Designing a nanobody against a metal-sensitive transcriptional regulator

The target, a metal-sensitive transcriptional regulator from Gammaproteobacteria, has this sequence: MALRLKRAEGQIRGVLRMMENGDSCNDIAQQLAAARNALDRAFFEMMACRIESEIMTTPSDLEKHERVSEILKVLSKYA

The starting nanobody is: QVQLVETGGGLVQAGGSLRLSCAASGNIPGDGIYGWFRQAPGKQRELVAAIVSESTTVYADSVKGRFTISRDNTKGSVYLQMNSLKPEDTAVYYCAAFGLTDTGRIGAYWGRGTQVTVSS

Predicted structure:
């Protein structure tokens, strides 16, 4: 989790350096897309971790189902 | 482009069984979350079963003990075995997958649905 956020942070700093250096728009866009993808992976991993935690810590099967259903709706919304 | 295709729906008598299959075209990462949802007329779509990790599953209380979700990791196919079917199980059943796309974005993929009708 934290390593993926640190990767995204470094990629954003790299984009700023490329802009200062006058690198091509295509190269800058490619690096910016990489940062966006690192954030998406971190978000998905957080939501998957939440689902596993809810299954392990929630005592009621009904509550587990409801909480997992809500998390999946969030994933579908931000897709 | 990822497409999910459901098969195995149909008309069945109460007490009967059906096996739904879901095949994906395209690349869905192996660490994805797979599930079956259903929607009866006039109701909201509800989660029936999901495979959250390699061996972690969750079921709606109304289907627990009667339905079994499984995945063939080699084929990337997801199945829903439905036993002891009741008229209340009548709905359109949707396969869903949640994961990262081959471009690295979060993807939520839904099939077109397959009708399951359980007559009394």

The site is an almost entirely helical surface between the target's Arg36 and Ala79, mixing charged and hydrophobic side chains. Nanobody residues are numbered consecutively, without an antibody scheme. All structures and outcomes here are computed, and none is measured. Each variant is compared with the parent sequence, the best design so far, beginning with a nanobody that has no reliable modelled position on the target.

What does Leu100Asp do in CDR3?

Prediction: It ranks lower. A hydrophobic side chain becomes a charged one, but neither version docks convincingly, so no contact explains the drop.

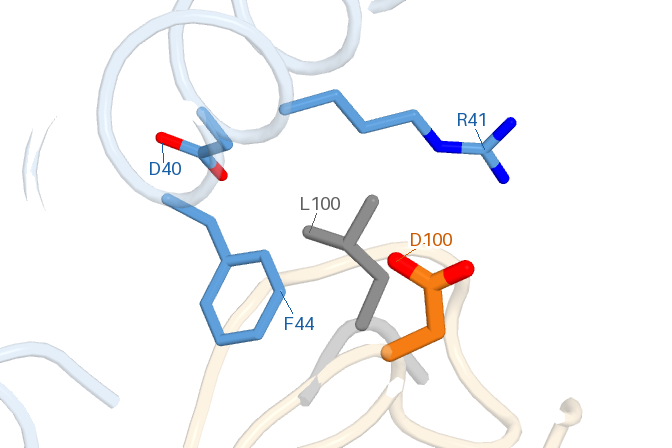
Leu100Asp beside the target's Asp40, Arg41 and Phe44, with the old side chain gray, the new one orange and target residues blue. Each close-up shows one of several predicted models, with close polar atoms joined by dashes; the text follows the consensus of the predictions, so the two can differ.

How does Val58Arg/Tyr59Thr fare in CDR2?

Prediction: The pair is expected to hurt. It adds a positive charge and removes an aromatic ring, and the placement stays too uncertain to blame either.

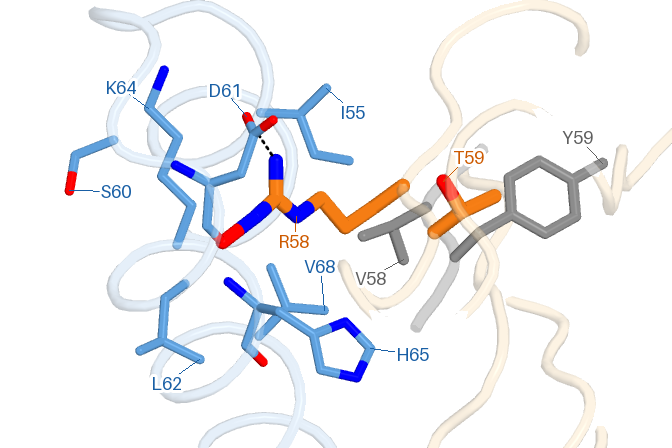
Val58Arg/Tyr59Thr with target residues including Ile55, Lys64, His65 and Val68.

What about Phe98Asp/Ile106Tyr in CDR3?

Prediction: This variant ranks below the parent sequence. One ring is lost and another introduced, without a trustworthy pose to show what either touches.

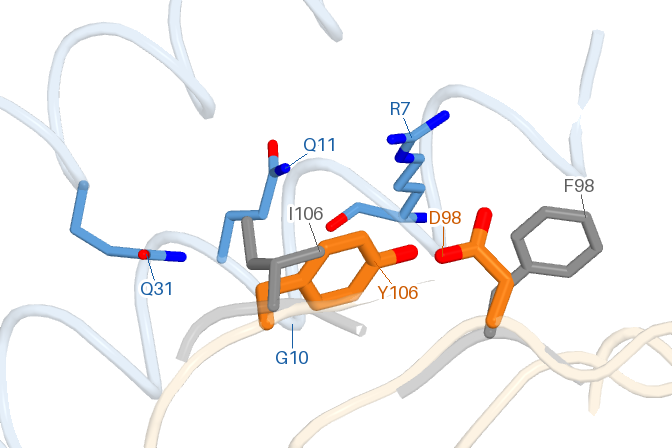
Phe98Asp/Ile106Tyr near the target's Arg7, Gly10, Gln11 and Gln31, with the old binder overlaid on the new pose.

And Phe98Asn by itself?

Prediction: It is expected to hurt. Position 98 may prefer a large hydrophobic group to a small polar one, though the docking remains unresolved.

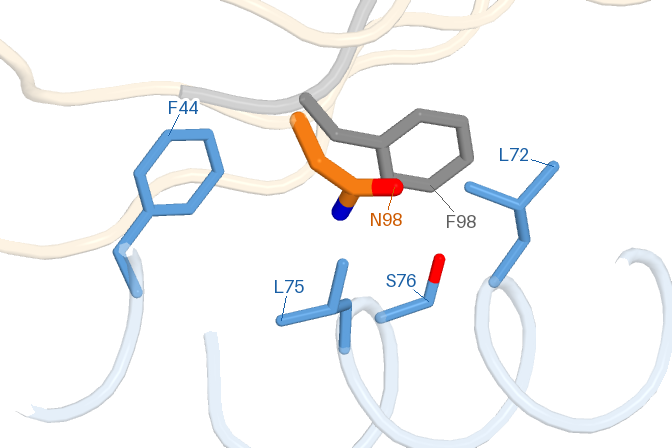
Phe98Asn with the target's Phe44, Leu72, Leu75 and Ser76.

What happens with Val52Tyr/Val58Trp in CDR2?

Prediction: The ranking stays about level. Two large aromatic side chains fail to settle the nanobody on the target, and the valines stay.

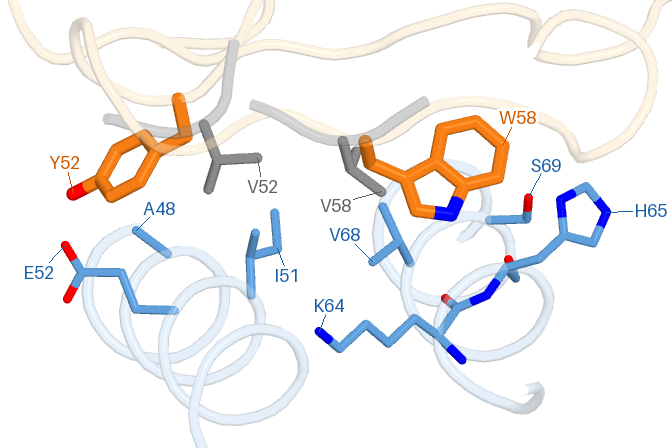
Val52Tyr/Val58Trp with target residues including Ile51, Glu52, His65 and Val68.

How does CDR3 respond to Gly99Asp/Gly104Asn?

Prediction: The change is predicted to be damaging. Replacing glycines may restrict the loop's shape, but there is no dependable complex in which to check that.

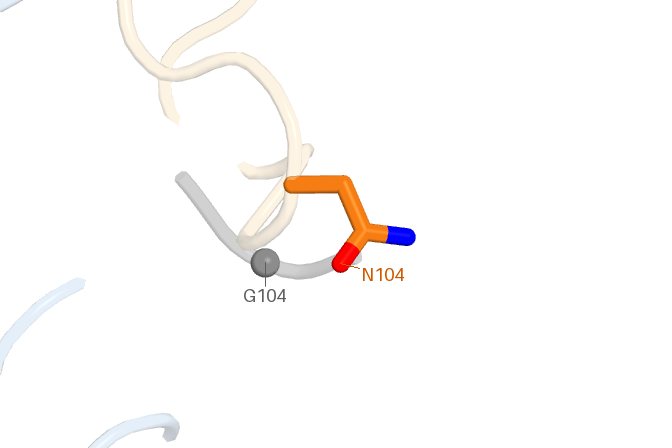
Gly104Asn, with the old binder overlaid on the new pose and no target residue near enough to draw.

What follows from Thr56Ser in CDR2?

Prediction: It ranks higher and becomes the parent sequence. A credible pose now appears, in which Ser56 forms a hydrogen bond with the target's Glu52. Serine keeps the hydroxyl and sheds a methyl group, which may ease its approach to the carboxylate.

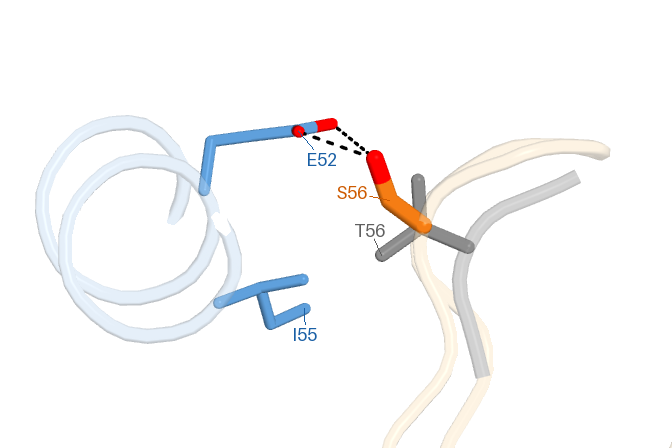
Thr56Ser with the target's Glu52 and Ile55.

What of Ser56Thr/Asp102Glu, in CDR2 and CDR3?

Prediction: Together they rank lower. Thr56 rests against the target's Ile55, and the hydrogen bond to Glu52 is gone. Neither acid at binder position 102 makes a lasting contact. The lost bond is a plausible cause, although the two substitutions are not separated.

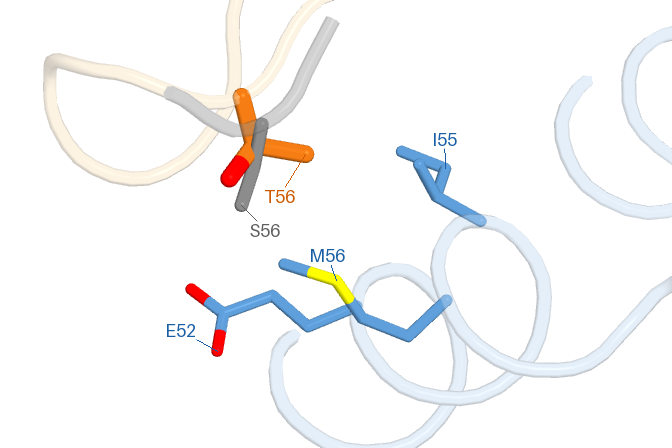
Ser56Thr with the target's Glu52, Ile55 and Met56.

Does Ile106Leu, a swap of isomers in CDR3, matter?

Prediction: It is predicted to be advantageous, and it is kept. Ile106 has a backbone hydrogen bond to the target's Asp40 and lies against Asp40, Phe43 and Ala79. Leucine retains all of these and also reaches Phe44 and Leu75. Branching farther from the backbone apparently lets it fill this hydrophobic patch more fully.

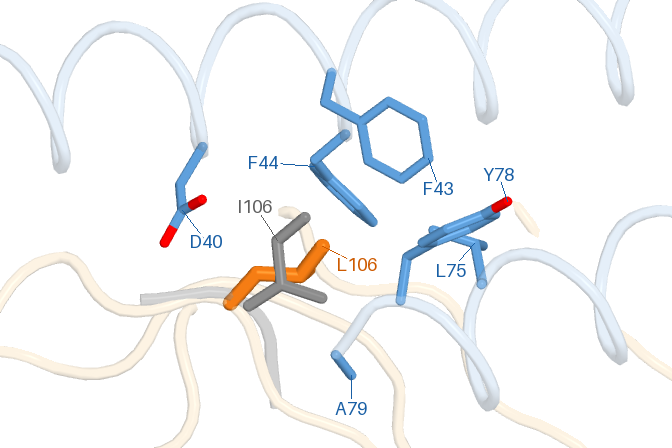
Ile106Leu with the target's Asp40, Phe43, Phe44, Leu75 and Ala79.

What does Phe98Tyr bring to CDR3?

Prediction: It is predicted to be tolerated, with no real gain, so phenylalanine stays. Both rings lie against the target's Leu72 and Leu75, while tyrosine loses the contact with Ser76. The shared ring seems to do the useful work.

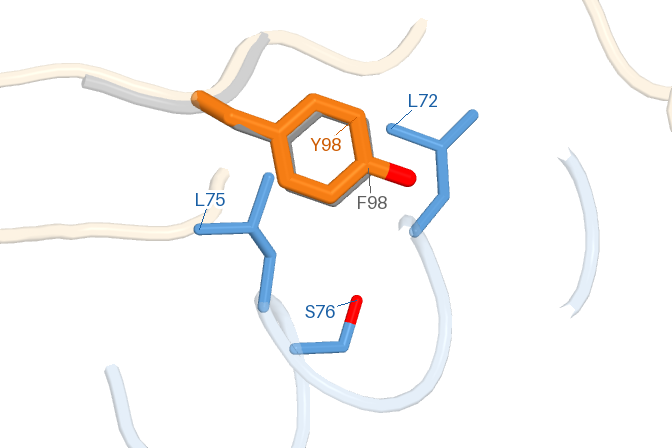
Phe98Tyr with the target's Leu72, Leu75 and Ser76.

How does Ser55Gly/Val58Asn compare in CDR2?

Prediction: It ranks about the same and is not adopted. Binder position 55 has no stable contact either way. Val58 sits against the target's Lys64, His65 and Val68, whereas Asn58 trades Lys64 for Ile55 and adds a hydrogen bond to His65. The binder's Tyr59 gains a backbone hydrogen bond to that histidine, and its Ser56 meets the target's Ile55. However, the binder's Glu54 nears the like-charged target Glu52, and its Lys64 stops packing against the target's Asp61. Gains and losses may cancel.

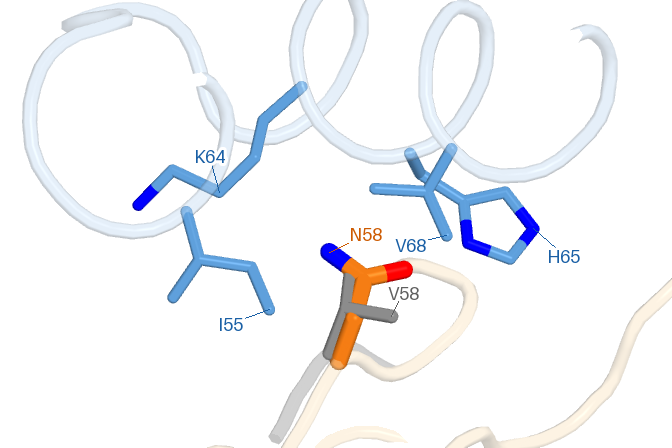
Val58Asn with the target's Ile55, Lys64, His65 and Val68.

What is the effect of Pro29Ser/Val52Leu, in CDR1 and CDR2?

Prediction: The pair is expected to help and is carried forward. Ser29 grazes the target's Arg41, where proline had no persistent contact. Leu52 meets the same target residues as valine, Ile51 and Glu52. A snugger fit or a freer CDR1 could contribute, but the contacts do not explain the gain.

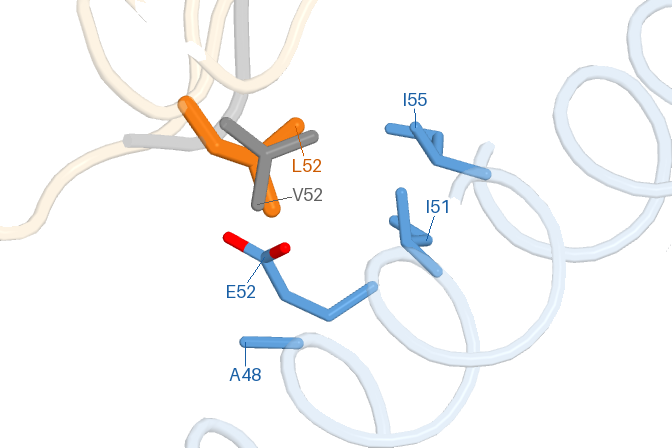
Val52Leu with the target's Ala48, Ile51, Glu52 and Ile55.

Where does Asp31Trp/Phe98Gln, in CDR1 and CDR3, leave the design?

Prediction: It ranks far lower. In the parent sequence, Asp31 forms a salt bridge with the target's Arg41, and Phe98 covers Leu72, Leu75 and Ser76. With both replaced, the nanobody has no reliable pose. A charge pair and a hydrophobic contact go at once, so their shares are unknown.

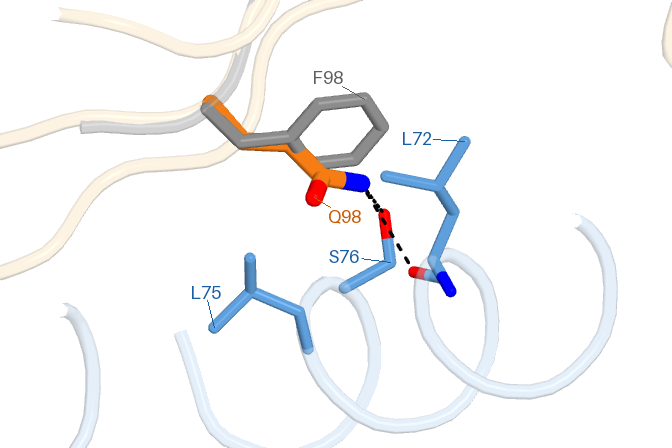
Phe98Gln with the target's Leu72, Leu75 and Ser76.

What about Asp31Glu/Gly104Thr, in the same two loops?

Prediction: This is predicted to be severely damaging. Glu31 keeps the charge but loses the salt bridge to the target's Arg41, merely brushing Phe44. Thr104 bonds to the target's Asn37, where glycine only skimmed Asn37 and Asp40. Meanwhile the binder's Thr103 loses its backbone hydrogen bond to Asn37, and its Leu52 leaves the target's Glu52. The longer acid, the bulkier residue at 104, or both may disturb the fit.

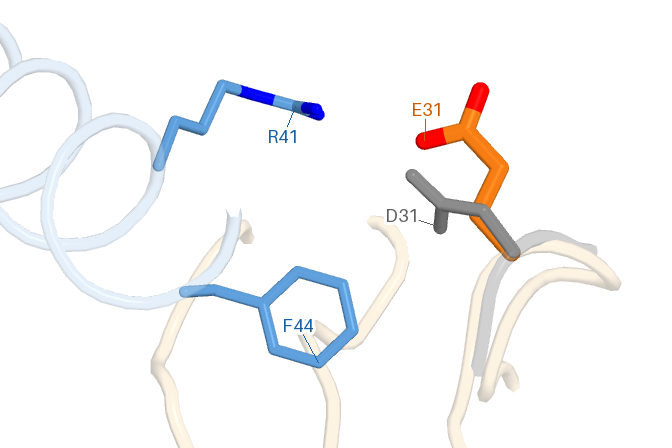
Asp31Glu with the target's Arg41 and Phe44.

How does Glu54Ser/Leu100Ile perform, in CDR2 and CDR3?

Prediction: It ranks higher and becomes the parent sequence. Glu54 has no consistent contact, while Ser54 forms a hydrogen bond with the target's Glu52, a natural partner for a hydroxyl and a poor one for another acid. Ile100 keeps leucine's packing against the target's Asp40 and Arg41 and adds Phe44. The binder's Leu52 and Ser56 also come to rest on the target's Ile55. Either substitution could supply the benefit.

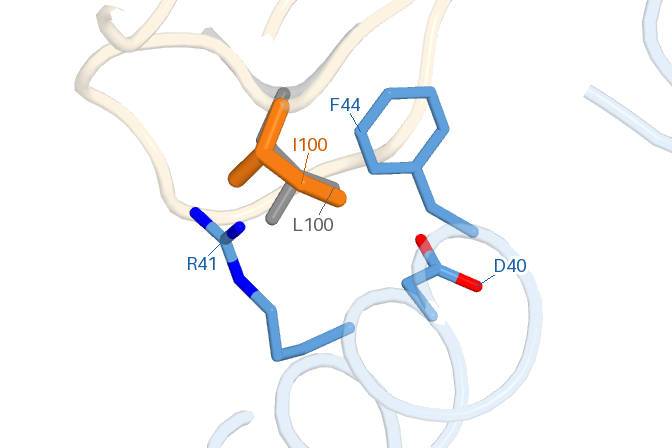
Leu100Ile with the target's Asp40, Arg41 and Phe44.

What does Ile100Leu/Gly104Phe do within CDR3?

Prediction: It is expected to hurt. Back as leucine, position 100 loses the target's Phe44, although the binder's Asp31 picks up that contact. Phe104 leans on the target's Asn37, a polar partner with little to offer a ring. This fits a preference for isoleucine at 100 or glycine at 104, without isolating either.

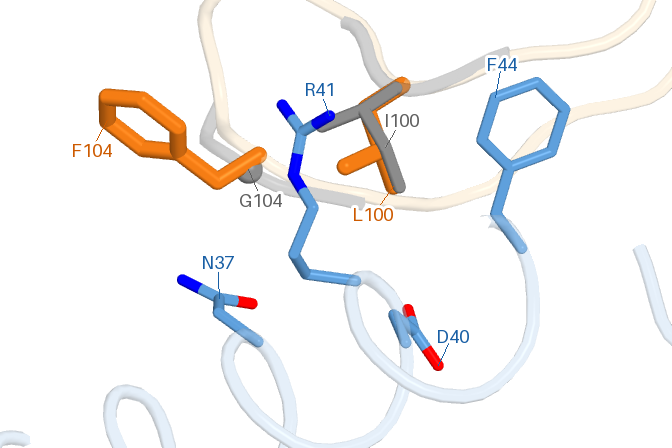
Ile100Leu/Gly104Phe with the target's Asn37, Asp40, Arg41 and Phe44.

And Gly32Ala/Ser56Thr, in CDR1 and CDR2?

Prediction: The ranking is essentially unchanged, and the parent sequence stands. Alanine, like glycine, only grazes the target's Phe44. This time Thr56 keeps the hydrogen bond to the target's Glu52 and packs against both Glu52 and Ile55, while the binder's Leu52 loses Ile55. Threonine thus seems acceptable here when the bond survives.

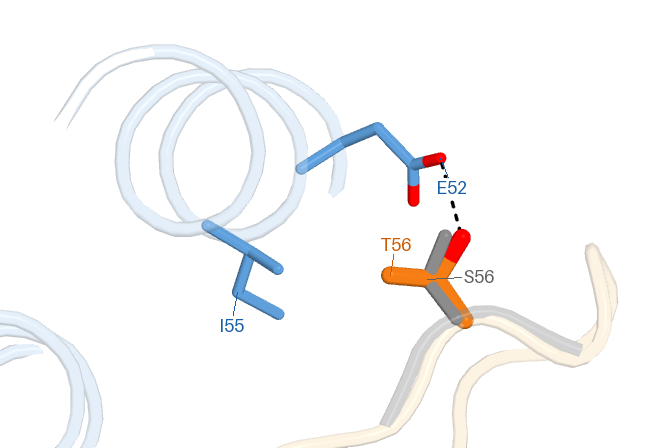
Ser56Thr with the target's Glu52 and Ile55.

What comes of Thr57Ile/Leu106Asp, in CDR2 and CDR3?

Prediction: The variant ranks much lower. Position 57 loses only a faint touch on the target's Ile55. Asp106 forms a salt bridge with the target's Arg41 but gives up leucine's backbone hydrogen bond to Asp40 and all its packing around Phe43, Phe44, Leu75 and Ala79. The binder's Ile100 also leaves Asp40 and Arg41. Its Gly99 gains a backbone hydrogen bond to Arg41, and its Asp31 moves away from the target's Glu45, but these apparently cannot repay the lost hydrophobic contact.

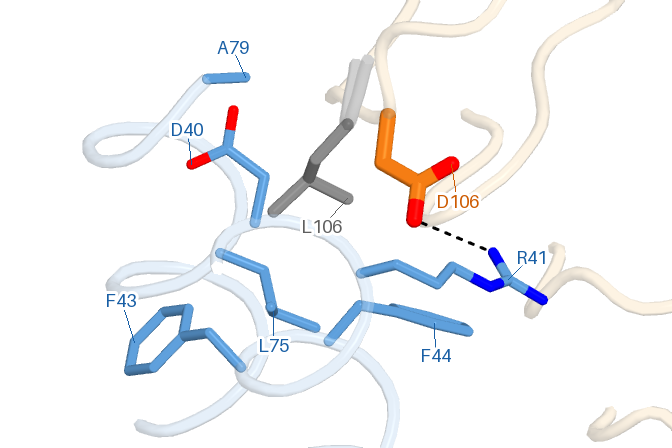
Leu106Asp with the target's Asp40, Arg41, Phe43, Phe44, Leu75 and Ala79.

The best design carries Pro29Ser/Val52Leu/Glu54Ser/Thr56Ser/Leu100Ile/Ile106Leu. It ranks far above the starting nanobody and has a confidently predicted interface.

Its sequence is: QVQLVETGGGLVQAGGSLRLSCAASGNISGDGIYGWFRQAPGKQRELVAAILSSSSTVYADSVKGRFTISRDNTKGSVYLQMNSLKPEDTAVYYCAAFGITDTGRLGAYWGRGTQVTVSS

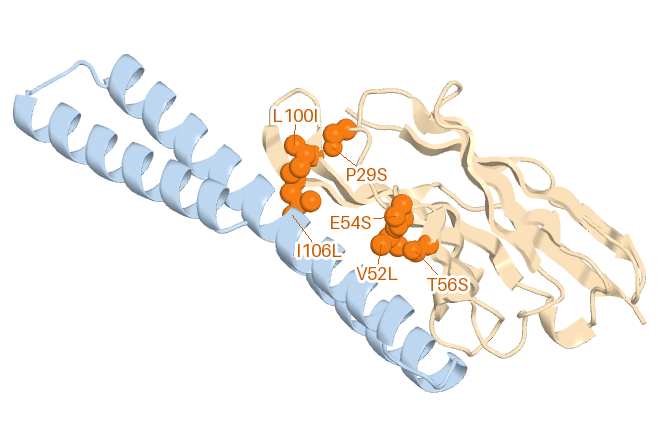
The whole complex, with the target pale blue, the binder pale orange and side chains that differ from the start as orange spheres.

What, then, does this target want? The predictions favor hydrophobic cover for its Phe43, Phe44, Leu72 and Leu75, supplied by the binder's Leu106, an aromatic ring at 98 and Ile100, with Ile33 alongside. In CDR2 they favor small hydroxyl side chains at 54 and 56, facing the target's Glu52, and Leu52 against its Ile51 and Ile55. Binder position 58, by the target's His65 and Val68, appears more permissive.

Around these, the model pairs the binder's Asp31 with the target's Arg41, its Arg105 with the target's Asp40, and its framework Lys64 with the target's Asp61. Framework Leu47 also lies against the target's His65, Ser69 and Leu72. Of these four binder positions, only 31 is varied.

The predictions argue against an acid at 106 and small polar residues at 98, and for leaving Asp31 and Gly104 alone, although most of that evidence comes from paired substitutions. A new salt bridge or hydrogen bond is not expected to help when it costs established packing.